Nanobody design against a bacterial YCII-related domain-containing protein

The target, a YCII-related domain-containing protein: MENRTKSKFLVIYQDLNYDIPFTPELSDELTKKHVEHCRDLDSRGILFLCGPVMGEEKGMFILSAESLEEAEDCVNRDPFIINKCYKSYVINEIEEANAGNNYLLEKYLSGE

The starting nanobody, numbered sequentially along the chain like the target: EVQLVESGGGLVQAGGSLRLSCVASGIDIRYKIMAWYRQPPGNERDWVATINIFFKRYADSVKGRFTVSRDNAKNTLYLQMNSLEPEDTATYYCWDLENEIWGQGTLVTVSS

In silico complex, binder last:
Amino acid sequence: MENRTKSKFLVIYQDLNYDIPFTPELSDELTKKHVEHCRDLDSRGILFLCGPVMGEEKGMFILSAESLEEAEDCVNRDPFIINKCYKSYVINEIEEANAGNNYLLEKYLSGE
Amino acid sequence: EVQLVESGGGLVQAGGSLRLSCVASGIDIRYKIMAWYRQPPGNERDWVATINIFFKRYADSVKGRFTVSRDNAKNTLYLQMNSLEPEDTATYYCWDLENEIWGQGTLVTVSS
């Protein structure tokens, strides 16, 4: 089925890989490539939000993609994933809850 | 002016612990790539650990024993050194990649 509607996908990078001893220079190079990847996703309208999860050793992305396969392809091209900076990630479709849809309870509070 | 000032070195018995500090001024270390290096007597300066907002990395020789961290409110980088061995004897330096600035170093001596 062809689907032109985009969904949001929560991606959590996890299990930080300490076995790769990147020096500061290699870490800088990798970080710059990761930022380039983020800029590319943003320019294509795929990147909704991203950032490190403070207090944990995890990364977070919210991607707007047409399918789980597209979202996974984007993640697998991230230099952090290619270079195995994290040993795993999880990805799940989410549905946005906000004031506009009354946090997904629209029926009784939409005030028509 | 960017300055890095290390402290916390000293004499410790094998198996002991020390915590090194690197106080930064003239730079906000929160988002910077910072590193610890060490120079054993009569040897070249070796990479020990790297930290940035995304992840931490360690040299194989210190993995599981050393932990790099930072306190952004104090603008201070730390190196917690546990299970110290005589081979860890060195002058320890913190490093700011962006400005290519070293601190003055702090001497750690691990006795048998």

Every structure and binding outcome here is a computed prediction, and none comes from measurement.

Round 1 puts isoleucine in place of the binder's Phe55, a CDR2 residue resting against the target's Leu16, Ser27 and Phe80. With this mutation, the running best, so far the starting design, is predicted to remain the better binder. The variant has no reliable modelled placement on the target. A shorter, branched side chain probably cannot fill the largely hydrophobic space that the ring occupies.

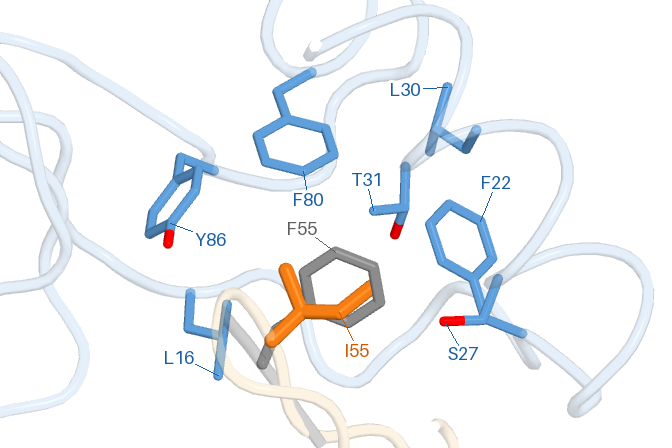
Isoleucine in place of Phe55 near target Leu16, Ser27 and Phe80, with the old side chain gray, the new one orange and target residues blue. These views use one predicted model apiece and draw its polar contacts as dashes; the text counts only contacts that most of the models share.

Round 2 tries phenylalanine in place of Lys56, a CDR2 residue that only grazes the target's Leu16, Tyr18 and Glu57. The binder bearing it is predicted to underperform the running best. Again no dependable complex emerges. Beside an acidic residue, a flexible, positive side chain may fit better than a rigid ring.

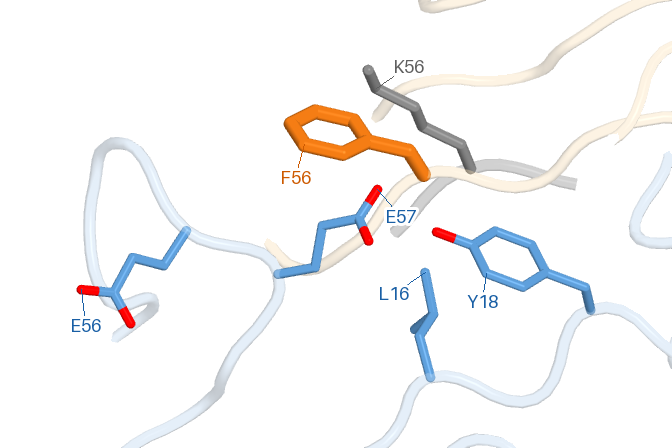
Phenylalanine in place of Lys56, with target Leu16, Tyr18 and Glu57.

Round 3 puts valine in place of Tyr58, which lies in CDR2 against the target's Tyr18. This mutation greatly strengthens predicted binding and joins the running best. Valine itself makes no lasting contact, but binder Phe55 gains target Cys85 and Tyr86, and binder Thr50 gains Thr23. Meanwhile the binder loses hydrogen bonds from Asn52 to Thr31 and from the Phe54 backbone to Tyr86, along with Ile53's contact with Pro52. The benefit seems indirect: removing the ring may let CDR2 settle differently.

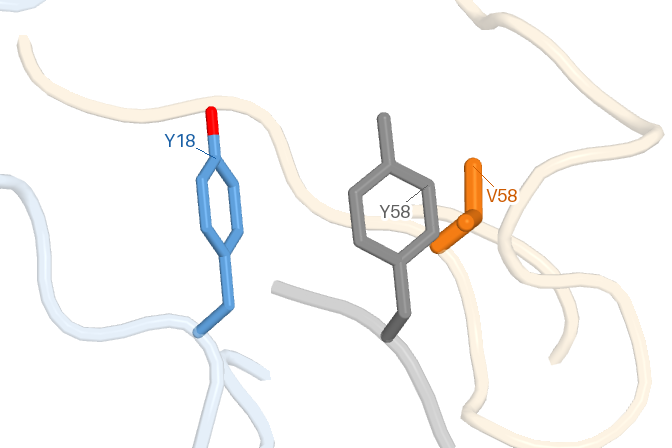
Valine in place of Tyr58, with target Tyr18.

Round 4 tests tryptophan in place of Phe54, a CDR2 residue touching the target's Thr31, His34 and Phe80. The short version is likely better binding, and the mutation is carried forward. Tryptophan keeps His34 and Phe80, gives up Thr31, and reaches the strand residues Gly51, Pro52 and Phe61, while binder Ile53 regains Pro52. The larger ring appears to fill room that phenylalanine leaves empty.

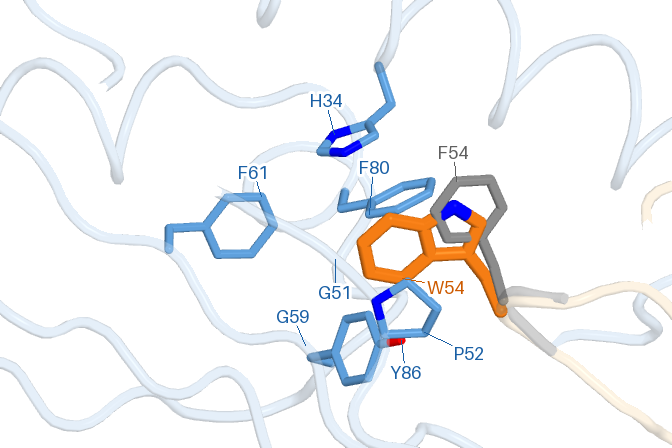
Tryptophan in place of Phe54, with target His34, Gly51, Pro52, Phe61 and Phe80.

Round 5 combines valine in place of Ile33, phenylalanine in place of Thr50 and valine in place of Ile53. In CDR1, Ile33 touches the target's Pro24, Ser27 and Asp28. In CDR2, Thr50 hydrogen-bonds to the Phe22 backbone and meets Thr23 and Pro24, while Ile53 covers Pro52 and Met54. With these mutations, the running best is predicted to be roughly matched, and it stays. Phe50 spreads over Phe22 through Pro24 and Ser27 but lacks the hydrogen bond, Val33 loses Ser27, and Val53 loses Met54. The binder's framework residues Tyr37 and Trp47 also lose contacts as others form elsewhere, so gains and losses may cancel.

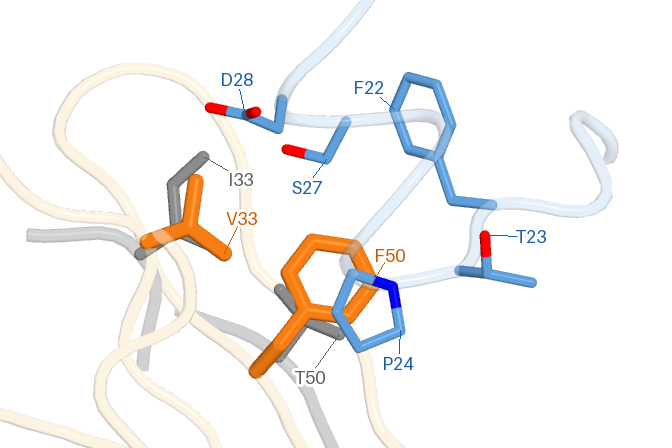
Phenylalanine in place of Thr50 and valine in place of Ile33, with target Phe22, Thr23, Pro24, Ser27 and Asp28.

Round 6 makes its mutations in CDR2: glutamine in place of Asn52, methionine in place of Trp54 and aspartate in place of Lys56. Asn52 brushes the target's Ser27 and Thr31, Trp54 fills the site around Pro52 and Phe80, and Lys56 skims Leu16, Tyr18 and Glu57. The binder bearing all three is predicted to fall far short of the running best. Its position on the target is uncertain. Losing the large ring and placing an acid near Glu57 are both plausible causes, but no mutation can be singled out.

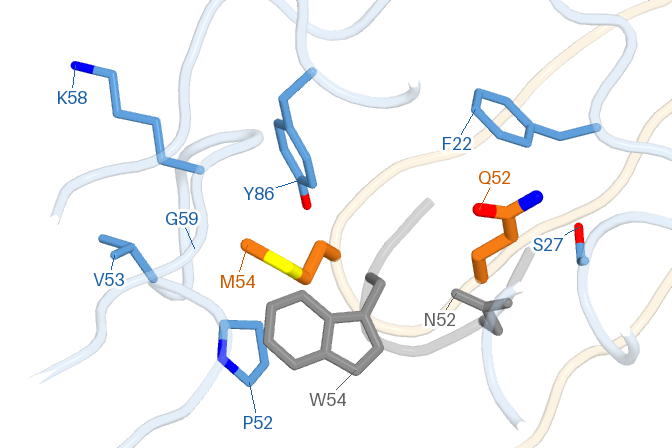
Methionine in place of Trp54 and glutamine in place of Asn52, laid onto the earlier design's pose, with target Phe22, Ser27, Pro52, Gly59 and Tyr86.

Round 7 puts leucine in place of Phe55, which now contacts the target's Leu16, Phe22, Phe80, Cys85 and Tyr86. The mutation weakens predicted binding and is dropped. Leucine retains only Phe22 and Phe80. A hydrogen bond from binder Asn52 to Thr31 and a salt bridge from binder Lys56 to Glu57 appear but do not compensate. Together with round 1, this suggests that the site needs the breadth of a ring as well as hydrophobicity.

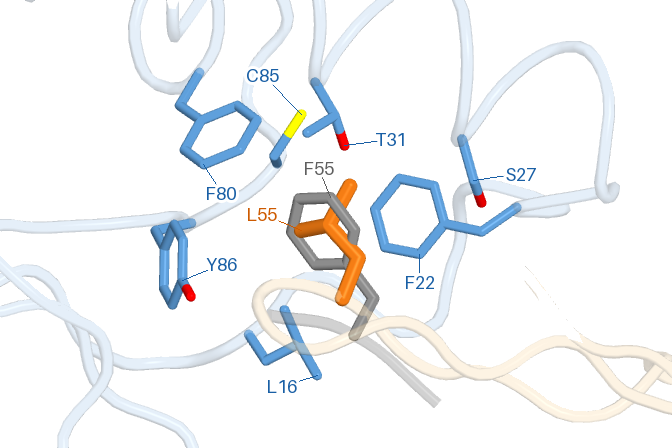
Leucine in place of Phe55, with target Leu16, Phe22, Phe80, Cys85 and Tyr86.

Round 8 tries tyrosine in place of Ala35, a CDR1 residue against the target's Pro24. The short version is likely much worse binding. The variant finds no convincing placement. Pro24 is already surrounded by binder side chains, so a tyrosine probably takes up the space that the proline needs.

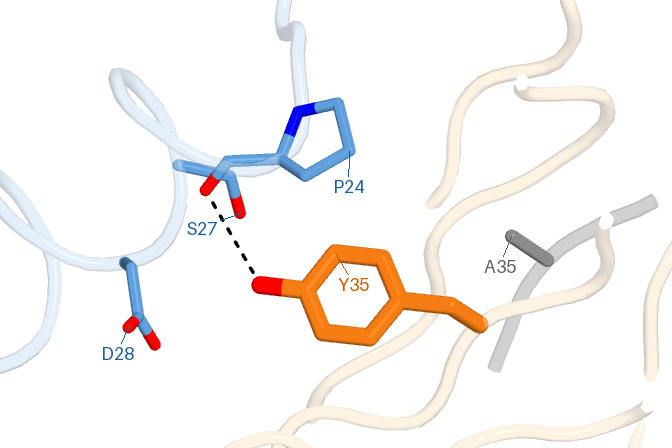
Tyrosine in place of Ala35, with target Pro24, Ser27 and Asp28.

Round 9 puts glycine in place of Arg57, a CDR2 residue that hydrogen-bonds to the backbone of the target's Tyr18 and Ile20 and leans on Tyr18 and Phe22. With this mutation, the running best is predicted to be outperformed, so glycine is kept. It makes only glancing contact with Phe22, but salt bridges form from binder Lys56 to target Glu57 and from binder Lys63 to target Asp19. Less bulk or a more flexible backbone may let these lysines reach their partners.

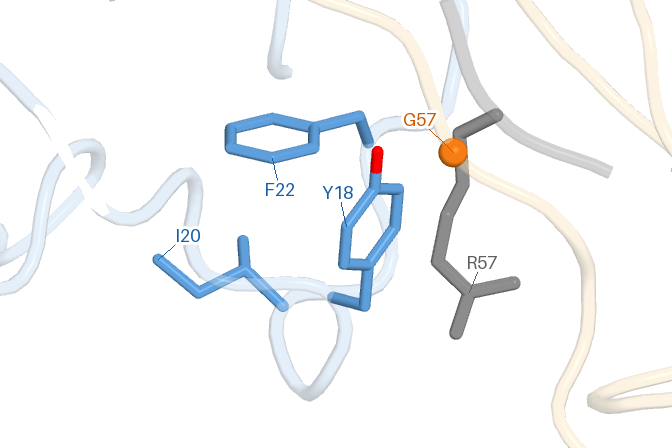
Glycine in place of Arg57, with target Tyr18, Ile20 and Phe22.

Round 10 tests leucine in place of Ile53, which covers the target's Pro52 and Met54. The binder bearing it is predicted to perform like the running best, which stays. Leucine touches the same residues, and binder Phe55 adds Leu30. This patch seems indifferent to where the hydrophobic side chain branches.

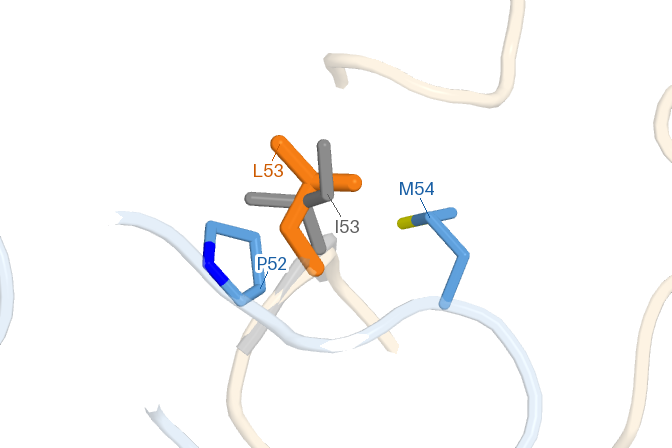
Leucine in place of Ile53, with target Pro52 and Met54.

Round 11 combines aspartate in place of Asn52, tyrosine in place of Trp54 and lysine in place of Glu100. Asn52 now hydrogen-bonds to the target's Thr31. Trp54 contacts His34, Gly51, Pro52, Gly59, Phe61 and Phe80, and its backbone bonds to Tyr86. Glu100, in CDR3, has no stable target contact. Together the mutations leave predicted binding about as it is and are not kept. Asp52 only grazes Ser27, Tyr54 retains just Gly51, Pro52 and Phe80, and Lys100 stays clear of the target. Binder Lys63 loses its salt bridge, while Ala35 regains Pro24. The contacts do not explain why so much loss costs so little.

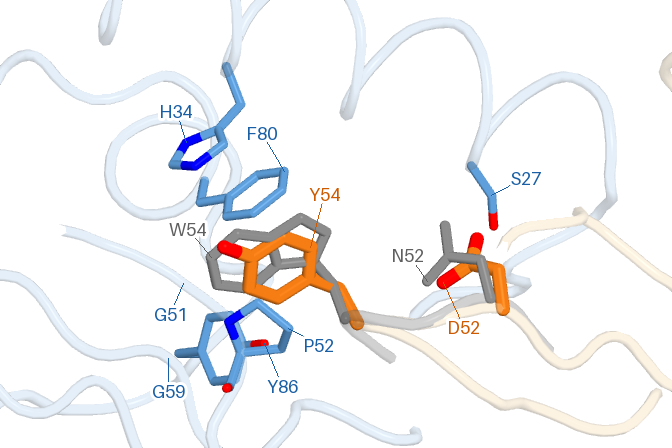
Tyrosine in place of Trp54 and aspartate in place of Asn52, with target Ser27, His34, Gly51, Pro52 and Phe80.

Round 12 puts phenylalanine in place of Ile33, which sits against the target's Pro24, Ser27 and Asp28. The short version is likely worse binding, so isoleucine stays. The ring keeps Ser27 and Asp28 and reaches Thr31, but leaves Pro24. Trading a snug hydrophobic contact for more of the helix's polar surface is probably a poor exchange.

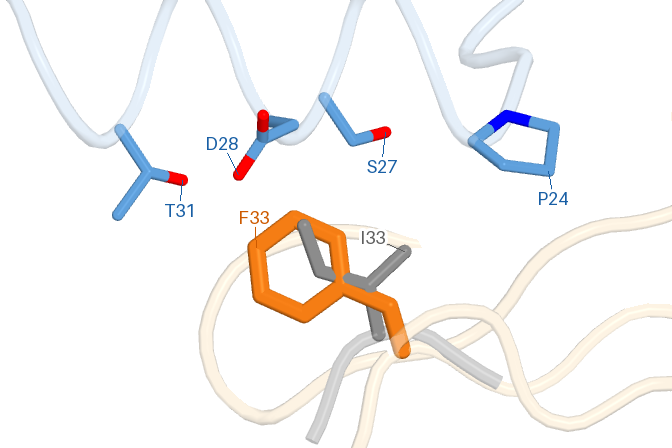
Phenylalanine in place of Ile33, with target Pro24, Ser27, Asp28 and Thr31.

Round 13 tries lysine in place of Asn52, the hydrogen-bond partner of the target's Thr31. With this mutation, the running best is predicted to remain much the better binder. Lysine scarcely meets Thr31, and binder Trp54 loses His34, although Phe55 gains Leu30. Aspartate also gives up the hydrogen bond in round 11 without such a drop, so lysine's length or positive charge is the likelier problem.

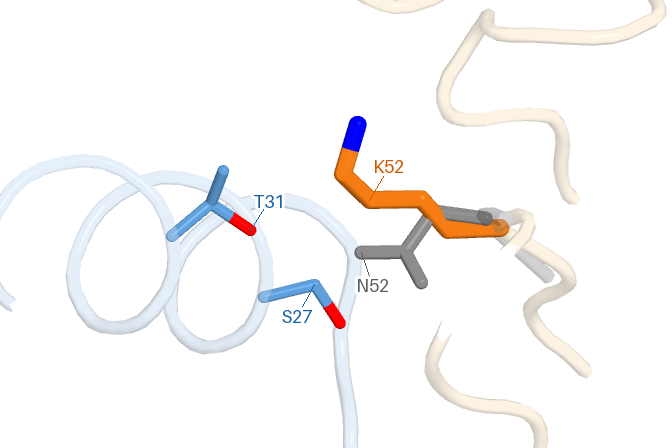
Lysine in place of Asn52, with target Ser27 and Thr31.

Round 14 brings proline in place of Ile33, proline in place of Lys56 and isoleucine in place of Leu97. Ile33 touches the target's Pro24, Ser27 and Asp28, Lys56 rests on Tyr18 and pairs with Glu57, and Leu97 in CDR3 meets Pro24 and Asp28. The binder bearing these mutations is predicted to underperform the running best by a wide margin. Pro33 loses steady contact, Pro56 touches only Leu16, and Ile97 keeps only Pro24. Binder Asn52 gains a bond to Ser27, but the Trp54 backbone loses its bond to Tyr86. The prolines may distort the loops, though the blame cannot be apportioned.

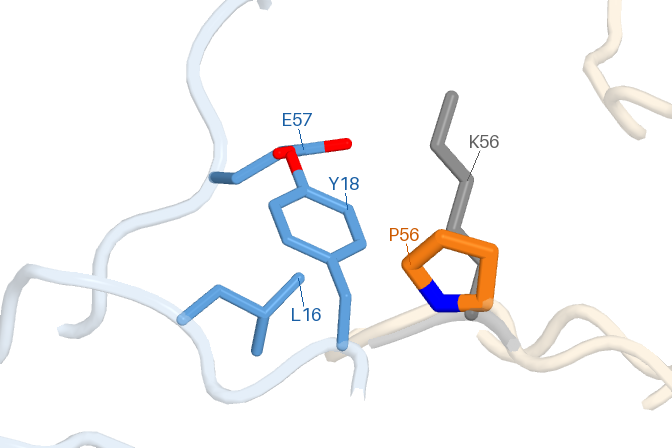
Proline in place of Lys56, with target Leu16, Tyr18 and Glu57.

Round 15 combines aspartate in place of Asn52, histidine in place of Leu97 and threonine in place of Glu98. Asn52 bonds to the target's Thr31, Leu97 touches Pro24 and Asp28, and its CDR3 neighbor Glu98 makes no lasting contact. The set strengthens predicted binding and becomes part of the running best. His97 adds Glu25 to leucine's contacts, Asp52 just brushes Ser27, and Thr98 stays off the target. Binder Ile33 loses Ser27, and Lys63 loses its salt bridge. A polar ring may suit the acidic Glu25 and Asp28, and removing Glu98 may ease repulsion, but neither mutation is tested alone.

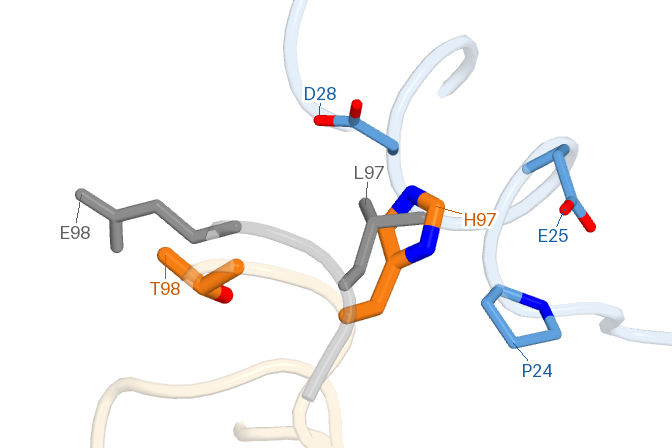
Histidine in place of Leu97 and threonine in place of Glu98, with target Pro24, Glu25 and Asp28.

Round 16 puts glutamine in place of Thr50, which bonds to the backbone of the target's Phe22 and touches Thr23 and Pro24. The short version is likely no change, and threonine stays. Glutamine lies along the same residues and hydrogen-bonds to Ser27 instead, while binder Ile33 and Asp52 also engage Ser27. One polar arrangement seems to substitute for the other.

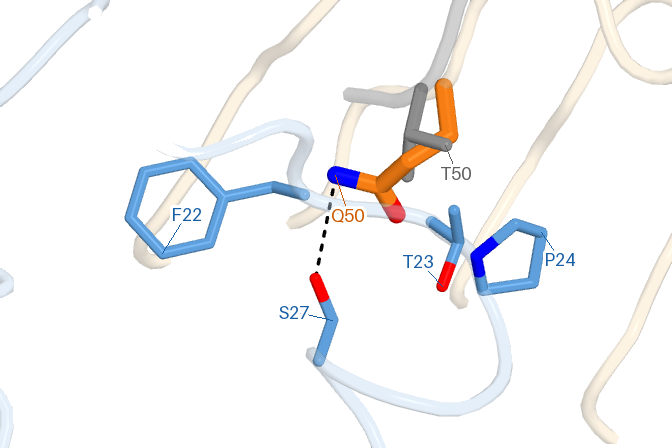
Glutamine in place of Thr50, with target Phe22, Thr23, Pro24 and Ser27.

Round 17 tests tyrosine in place of Thr50, tyrosine in place of Ile53 and lysine in place of His97. Thr50 holds the target's Phe22 through Pro24, Ile53 covers Pro52 and Met54, and His97 meets Pro24, Glu25 and Asp28. With these mutations, the running best is predicted to remain the better binder. Tyr50 adds Ser27 but loses the backbone hydrogen bond, Tyr53 loses Met54, and Lys97 keeps only Pro24, pairing with neither acid. Binder Ile33 also loses Pro24 and Asp28, despite gains elsewhere. A looser hold on the helix may be the cost, though no one mutation is isolated.

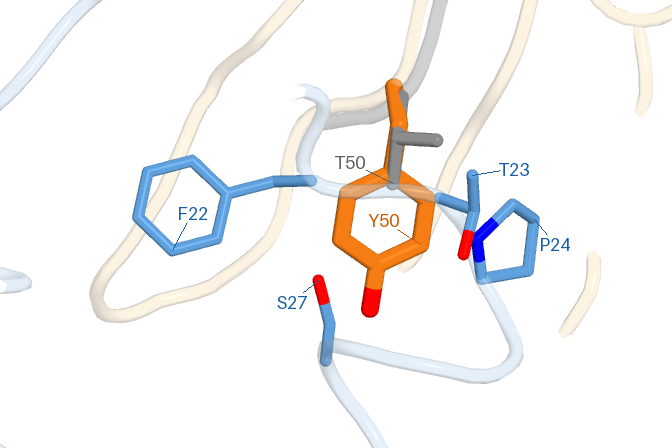
Tyrosine in place of Thr50, with target Phe22, Thr23, Pro24 and Ser27.

The best design overall comes from round 15 and carries Asp52, Trp54, Gly57, Val58, His97 and Thr98. Its interface is modelled with confidence, and it is predicted to bind far better than the start.

Its sequence: EVQLVESGGGLVQAGGSLRLSCVASGIDIRYKIMAWYRQPPGNERDWVATIDIWFKGVADSVKGRFTVSRDNAKNTLYLQMNSLEPEDTATYYCWDHTNEIWGQGTLVTVSS

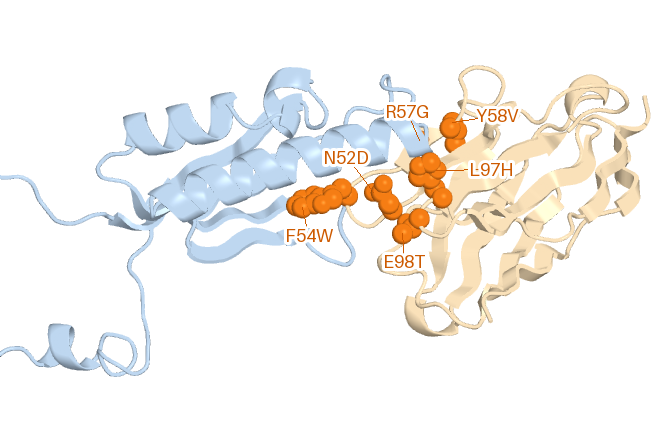
The whole final complex, with the target pale blue, the binder pale orange and side chains that differ from the start as orange spheres.

Against this target, the predictions favor a pair of aromatic anchors in the binder's CDR2. Tryptophan at 54 fills the site formed by target His34, Gly51, Pro52, Gly59, Phe61 and Phe80, although tyrosine is tolerated in one combination. Phenylalanine at 55 spans target Leu16, Phe22, Phe80, Cys85 and Tyr86, where leucine and isoleucine fall short. Beside them, isoleucine or leucine at 53 covers target Pro52 and Met54, and lysine at 56 pairs with target Glu57. Small residues are preferred at binder positions 57 and 58, even at the expense of direct contacts.

The other center is target Pro24, enclosed by binder Ile33, Tyr37, Trp47, Thr50 and His97. Here the predictions favor a compact aliphatic residue at 33, a small one at 35 and, as part of a combined change, histidine at 97 facing target Glu25 and Asp28. Position 50 accepts threonine or glutamine, and 52 suits a short asparagine or aspartate. They argue against aromatic rings at 33, 35 and 56, lysine at 52 and, less certainly, prolines at 33 and 56.